Side-chain swaps in a minibinder against an HxlR family regulator

The target is an HxlR family transcriptional regulator from Gammaproteobacteria.

Target sequence: MKKPSERLSKNNETGDCQVRDALLIIGGKWKNMIMHALTIQPYLRFNQLKVNIPDISQKMLTQQLRELERDGLVNRKAYAEIPPRVEYSVTKLGLTLTPVYQVINQWQLLHMSEVIKSREDFDDSKS

Starting binder sequence: SEAEERALEDFERAARAYYRIRADPRSSKRERFFATQRMQSAFAKYLGEVSDDDFEEGLRIAAEIIDREAERAR

In silico complex, binder last:
């Protein structure tokens, strides 16, 4: 029996359109923040990204950037200098996600107060 | 191309508005949010009009525009 990740890849190649696959690519706490930063400042170095994303560890940012690069959403370019300069930028494929992240951010702007209220009501009923 | 040139002009205008709105202490949170989204949409549209061979140059042009508009708004 094939591993779940291999089965998922086959389903995607045969046109199985699943929101789960997209969420595996774009989901998580950090990737939205990285992509947002790279659509405000087209080129950023690692330390500039870290400053733009509060609370992310160096290890986590490294992992997230590697995953985004692997998925073809972010490009990494090393310039032959001393010391080497490394810049990150959004790819053309990565830019196709702009409306997706914008809808998510707009939903948050419009509705997060309702979520907070619901959490407070729930937490108060449990005390 | 003409579509690319128009998209670049639209991006420049959106970036200028973005930095002006952010610099104005009277701007609301909603105004800043939607100015950000308009700039990001114009950015994506411009780079979508740029050919694949010129994409990296298009990014550099966009970065220069952003740097200039940020400095202008200081």
């Amino acid at each position: 029996m094939k591993k779940p990740s291999e089965r998922l890849s086959k389903n995607n190649e045969t046109g199985d359109c699943q929101v789960r696959d997209a969420l595996l690519i774009i989901g998580g706490k950090w990737k939205n923040m990285i992509m947002h930063a790279l659509t405000i400042q087209p080129y950023l170095r690692f330390n500039q990204l870290k400053v733009n994303i509060p609370d992310i560890s160096q290890k986590m940012l490294t992992q997230q950037l590697r995953e985004l690069e692997r998925d073809g959403l972010v490009n990494r370019k090393a310039y032959a200098e001393i010391p080497p300069r490394v810049e990150y930028s959004v790819t053309k494929l990565g830019l196709t996600l702009t409306p997706v992240y914008q809808v998510i951010n707009q939903w948050q702007l419009l509705h997060m107060s309702e979520v907070i209220k619901s959490r407070e009501d729930f937490d108060d009923s449990k005390s | 191309s003409e579509a690319e040139e128009r998209a670049l002009e639209d991006f420049e205008r959106a970036a200028r508005a973005y930095y002006r709105i952010r610099a104005d202490p009277r701007s609301s949170k909603r105004e800043r949010f939607f100015a950000t989204q308009r700039m990001q949409s114009a950015f994506a549209k411009y780079l979508g009009e740029v050919s694949d061979d010129d994409f990296e140059e298009g990014l550099r042009i966009a970065a220069e525009i952003i740097d200039r508009e940020a400095e202008r708004a200081r």

All structures here are modeled, and every effect on binding is a computed estimate awaiting experiment.

Binder S41 hydrogen-bonds to target Q102, L59 rests on target Y43, and A63 meets target P42 and Y43. Does a variant with S41N, L59F and A63I bind better or worse? Far worse, by prediction. No reliable bound arrangement emerges, so contacts cannot show which swap is responsible. The starting binder remains the parent sequence, the best design so far.

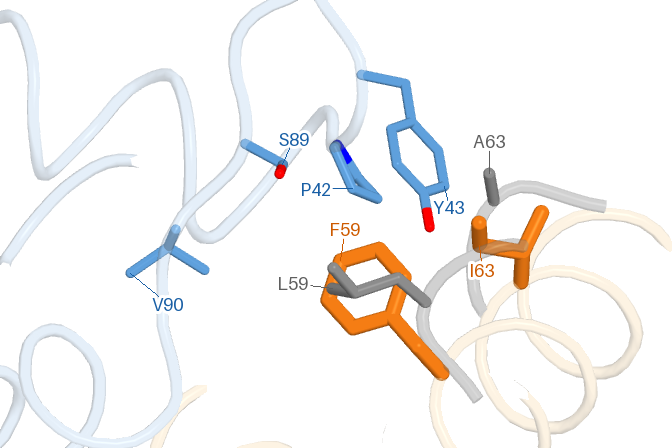
L59F and A63I near target P42 and Y43, with old side chains gray, new ones orange and target residues blue. Throughout, dashed lines are the polar contacts of just the one model drawn; a bond that most other predictions lack is treated as absent in the text.

How should a variant with G48W, F55T and L59M rank, when G48 grazes target K92, F55 lies against target T91, K92 and L95, and L59 touches target Y43? Far below the parent sequence in predicted binding. The complex is uncertain, though stripping the ring from binder position 55 may cost important packing.

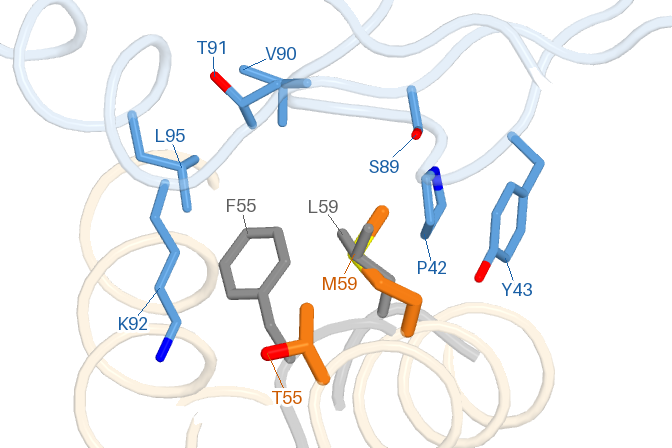
L59M and F55T near target Y43, T91, K92 and L95.

Does F33Y, at a ring that contacts target N105, Q106 and L109, leave affinity intact? No, predicted affinity drops. Of those partners, the tyrosine keeps only L109, suggesting that the added hydroxyl shifts the ring away from the other two.

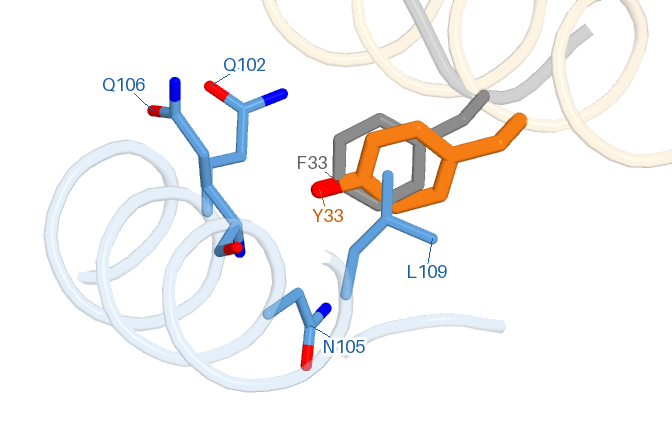
F33Y beside target N105, Q106 and L109.

How does a variant with R30V, Q40Y and S41N stack up, when R30 skims target L109 and L110, Q40 hydrogen-bonds to target H36 and T39, and S41 to target Q102? It is predicted to fall far behind the parent sequence and cannot be placed with confidence. A bulky tyrosine may not fit the glutamine's polar site, but S41N also appeared in an earlier large loss.

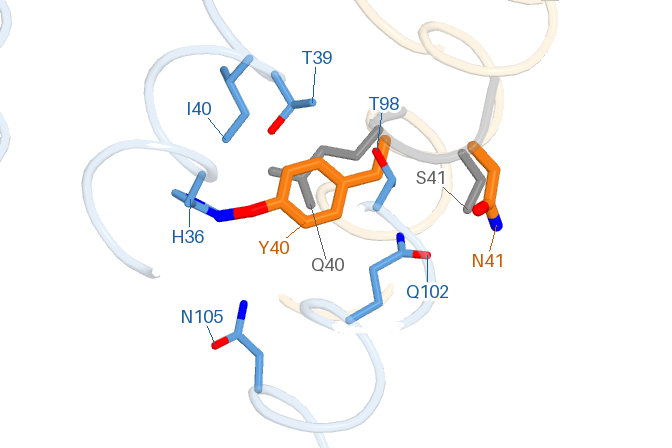
Q40Y and S41N near target H36, T39 and Q102.

Binder Q37 hydrogen-bonds to target Q102, F55 covers target T91, K92 and L95, and E56 forms a salt bridge with target K77. Would you expect Q37L, F55Y and E56D to loosen the hold? Yes, the modeled hold loosens. Y55 adds a hydrogen bond to the backbone of target V90, but L37 bonds only through its backbone, and the shorter D56 loses the salt bridge. Those polar losses probably outweigh the gain.

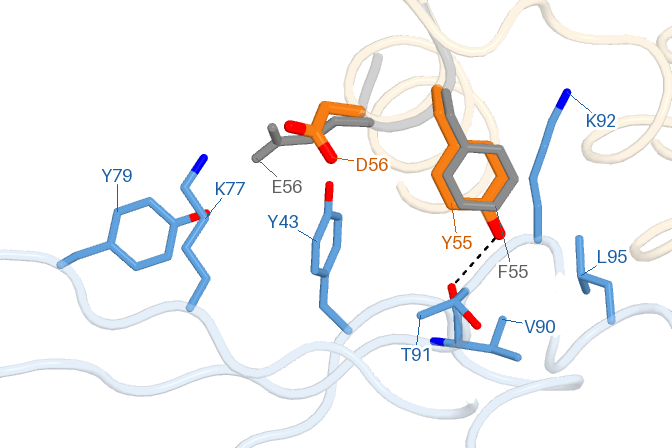
F55Y and E56D near target Y43, K77 and V90.

Is binding better or worse with F33V, F55D and R60L, which replace the ring on target N105, Q106 and L109, the ring on target T91, K92 and L95, and an arginine hydrogen-bonded to target Y79? Predicted binding is much worse. There is no dependable complex to inspect, but removing both rings plausibly sacrifices too much nonpolar contact.

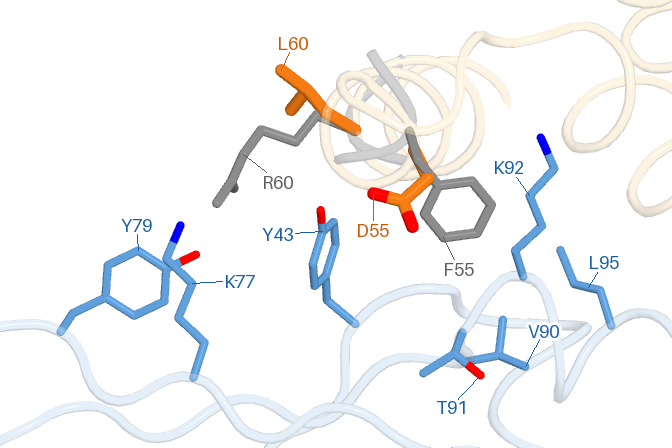
R60L and F55D, overlaid on the parent sequence's pose, near target Y43, Y79, K92 and L95.

Where should Q37E, M39Y and F55Y together rank, given that Q37 bonds to target Q102, M39 touches target I40, and F55 lies on target T91, K92 and L95? Far above the parent sequence in predicted binding, and all three swaps are carried forward. E37 gains a hydrogen bond to target Q106. Y39 and Y55 keep the old packing while bonding to the target backbone at I40 and V90, respectively. Adding polar anchors while preserving packing likely helps, though no swap can be credited alone.

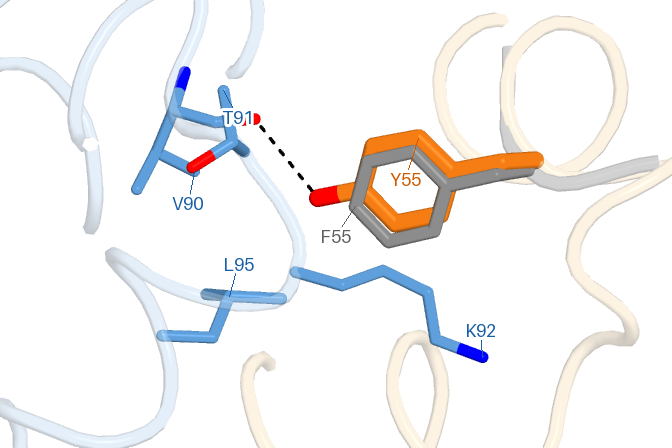
F55Y beside target V90, T91, K92 and L95.

Does affinity survive F33E, G48M and V50L, when F33 contacts target N105, Q106 and L109, and the backbones of G48 and loop residue V50 bond to target K92? Yes, predicted affinity is about the same, and the parent sequence stays. E33 only brushes target L109 and binder E37 loses target Q106, while M48 settles against target K92 and L95 and L50 keeps its backbone bond. Gains and losses may cancel.

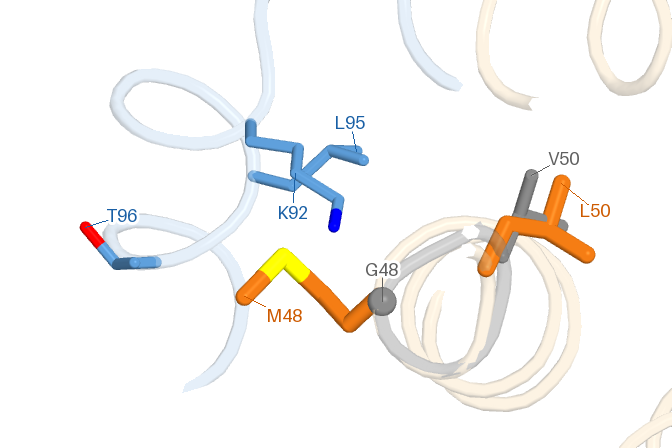
G48M and V50L near target K92, L95 and T96.

How do E37F, Y55F and A63D fare, when E37 hydrogen-bonds to target Q106, Y55 to target V90, and A63 hardly reaches target P42 and Y43? The variant trails the parent sequence in modeled binding. D63 now meets P42 and Y43 on the target, but neither phenylalanine can form the old side-chain hydrogen bonds, a likely source of the decline.

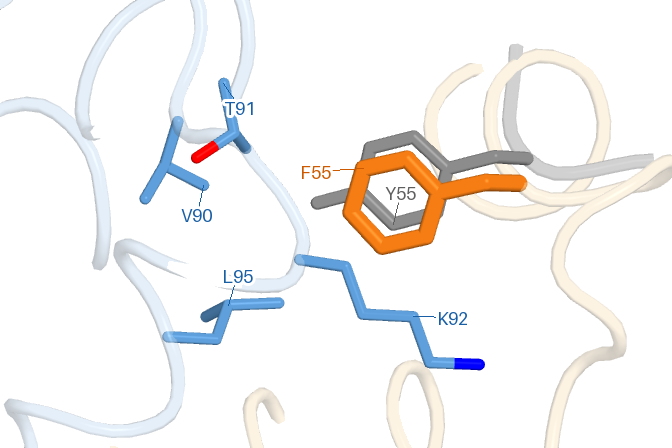
Y55F beside target V90, T91, K92 and L95.

Would you expect G48L, at a glycine in the binder's second helix whose backbone bonds to target K92, to loosen the hold? No, it is predicted to tighten it, and the swap joins the parent sequence. Leucine keeps the bond and nestles against target K92 and L95. It probably covers nonpolar surface, including the lysine's hydrocarbon stem, that glycine leaves open.

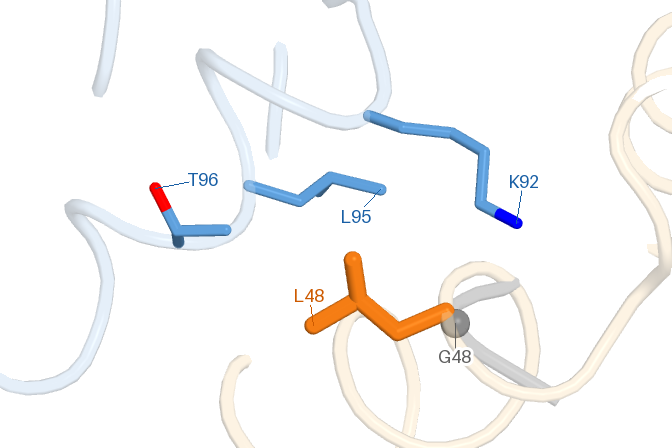
G48L near target K92, L95 and T96.

Is the binder better or worse off with F34W, at a second-helix position with no consistent target contact? Neither; predicted binding is about equal, and the swap is not kept. The larger ring reaches target Q106 and L109, but binder S41 loses its hydrogen bond to target Q102, perhaps offsetting the gain.

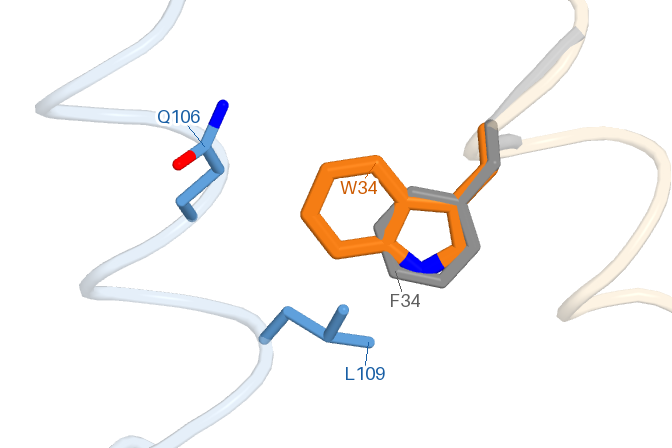
F34W beside target Q106 and L109.

How should E37L rank, given that the glutamate touches target Q102 and hydrogen-bonds to target Q106? Below the parent sequence in computed binding. Leucine retains the packing and backbone bond at target Q102 but cannot bond to Q106. This lone swap suggests that the glutamate's polar tip matters.

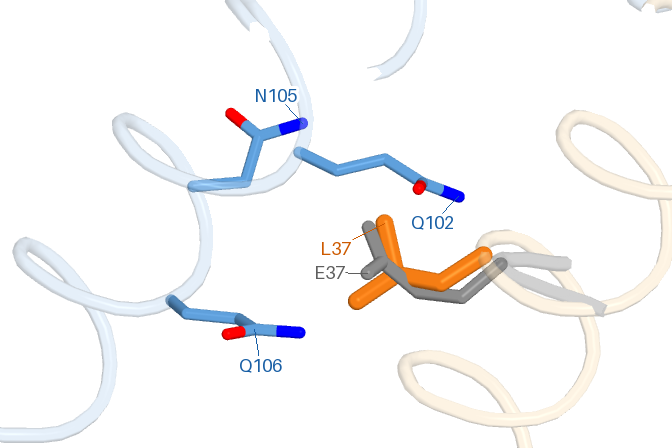
E37L near target Q102, N105 and Q106.

Binder L48 sits on target K92 and L95, Y55 spans target V90, T91, K92 and L95, and A63 touches target Y43. Do L48F, Y55I and A63S leave affinity intact? No, predicted affinity drops sharply. F48 extends to target T96 but loses its backbone bond, I55 retains only target K92, and S63 makes little contact. The loss of the ring at binder position 55 is a plausible contributor.

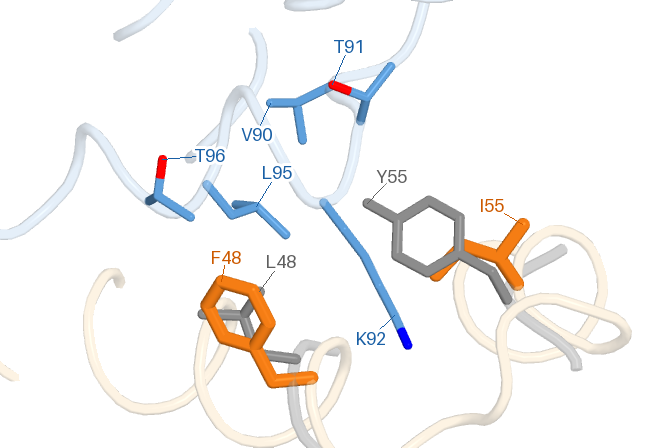
L48F and Y55I near target V90, K92, L95 and T96.

How does a variant with F43I, A44Q and L59I compare, when F43 lies among target T39, P42 and L95, A44 against target L95 and T98, and L59 on target Y43? It comes far behind the parent sequence in predicted binding. I43 touches target I40 and P42 but gives up T39 and L95. Although Q44 bonds to the backbone of target L95 and I59 gains neighbors, hydrogen bonds to target H36, Q41 and Q106 disappear elsewhere. Reshaping the center may unsettle the whole interface.

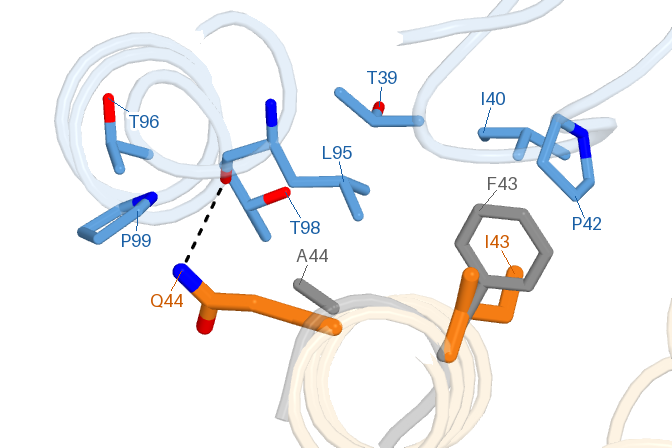
F43I and A44Q near target T39, I40, P42, L95 and T98.

Should F33I, L48M and D52L loosen the hold, given that F33 meets target N105 and L109, L48 covers target K92 and L95, and loop residue D52 forms a salt bridge with that lysine? Yes, the predicted hold weakens. M48 preserves the leucine's contacts, but I33 keeps only target L109 and L52 scarcely reaches target K92. The lost charge pair and reduced packing are the likelier causes.

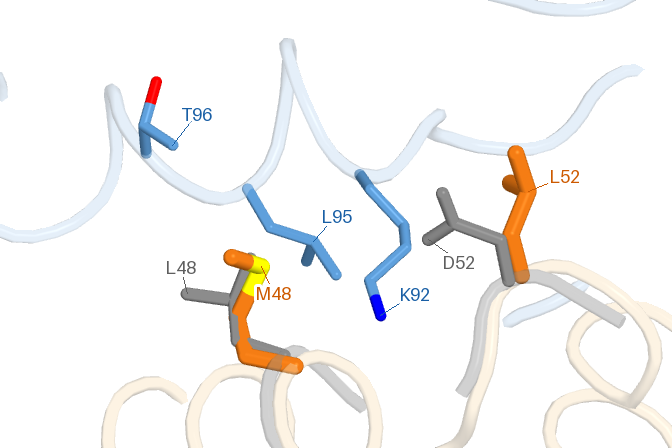
L48M and D52L near target K92 and L95.

Is binding better or worse with R30I, F34W and A62V, when R30 and F34 lack stable target contacts and A62, in the third helix, just grazes target P42? Better, by prediction, and all three enter the parent sequence. I30 brushes target L109, W34 lies against target Q106 and L109, and V62 rests on target P42. Since F34W alone changed little, the gain probably needs one or both of the other nonpolar swaps.

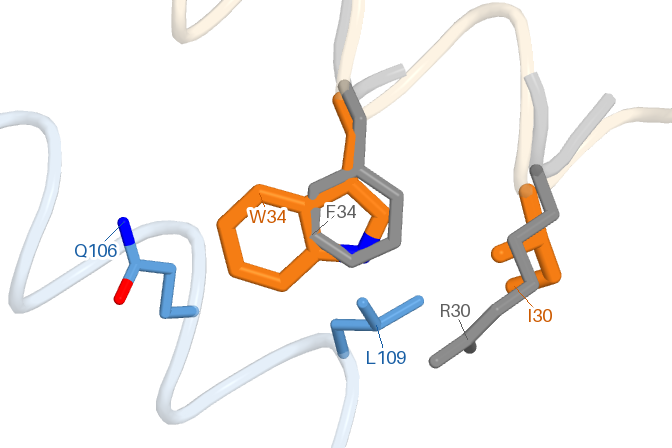
F34W and R30I beside target Q106 and L109.

Where does a variant with I30L, V50F and Y55F rank, when I30 skims target L109, the V50 backbone bonds to target K92, and the Y55 hydroxyl bonds to target V90? Roughly level in predicted binding, so the parent sequence stays. L30 sits more fully on target L109, F50 keeps the backbone bond, and F55 keeps the packing without the hydrogen bond. Either that bond matters less than the ring, or the other swaps compensate.

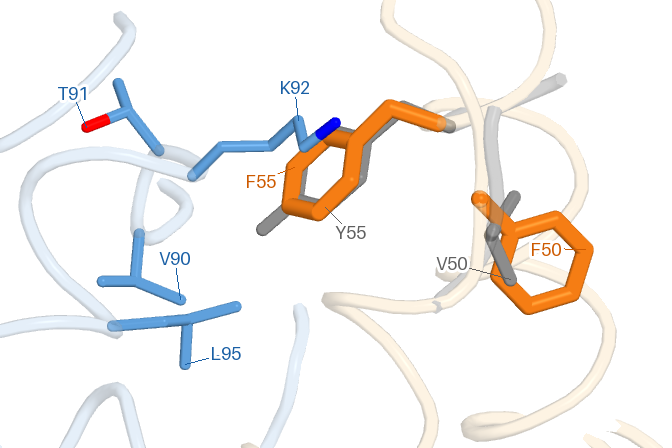
Y55F and V50F near target V90, T91, K92 and L95.

The best design overall carries R30I, F34W, Q37E, M39Y, G48L, F55Y and A62V. Its interface is modeled with confidence, and it is predicted to bind far better than the starting binder.

Final binder sequence: SEAEERALEDFERAARAYYRIRADPRSSKIERFWATERYQSAFAKYLLEVSDDDYEEGLRIVAEIIDREAERAR

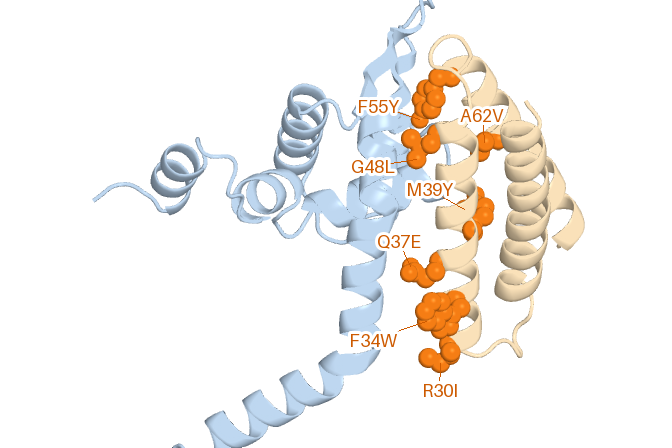
The final complex, with the target pale blue, the binder pale orange and side chains that differ from the start as orange spheres.

What does this target want from a binder? The predictions most directly favor leucine over glycine at binder position 48, against target K92 and L95; a hydrogen-bonding glutamate over leucine at 37, facing target Q106; and phenylalanine over tyrosine at 33, beside target L109.

Combined swaps give less certain support to an aromatic ring at binder position 55, tyrosine at 39 against target I40, and a center that keeps binder F43, the small A44 and the polar Q40. They also favor binder D52 paired with target K92, and nonpolar side chains at 30, 34 and 62 near target L109 and P42. The predictions argue against non-aromatic replacements at 43 or 55, and against giving up established hydrogen bonds or salt bridges merely to add hydrophobic bulk.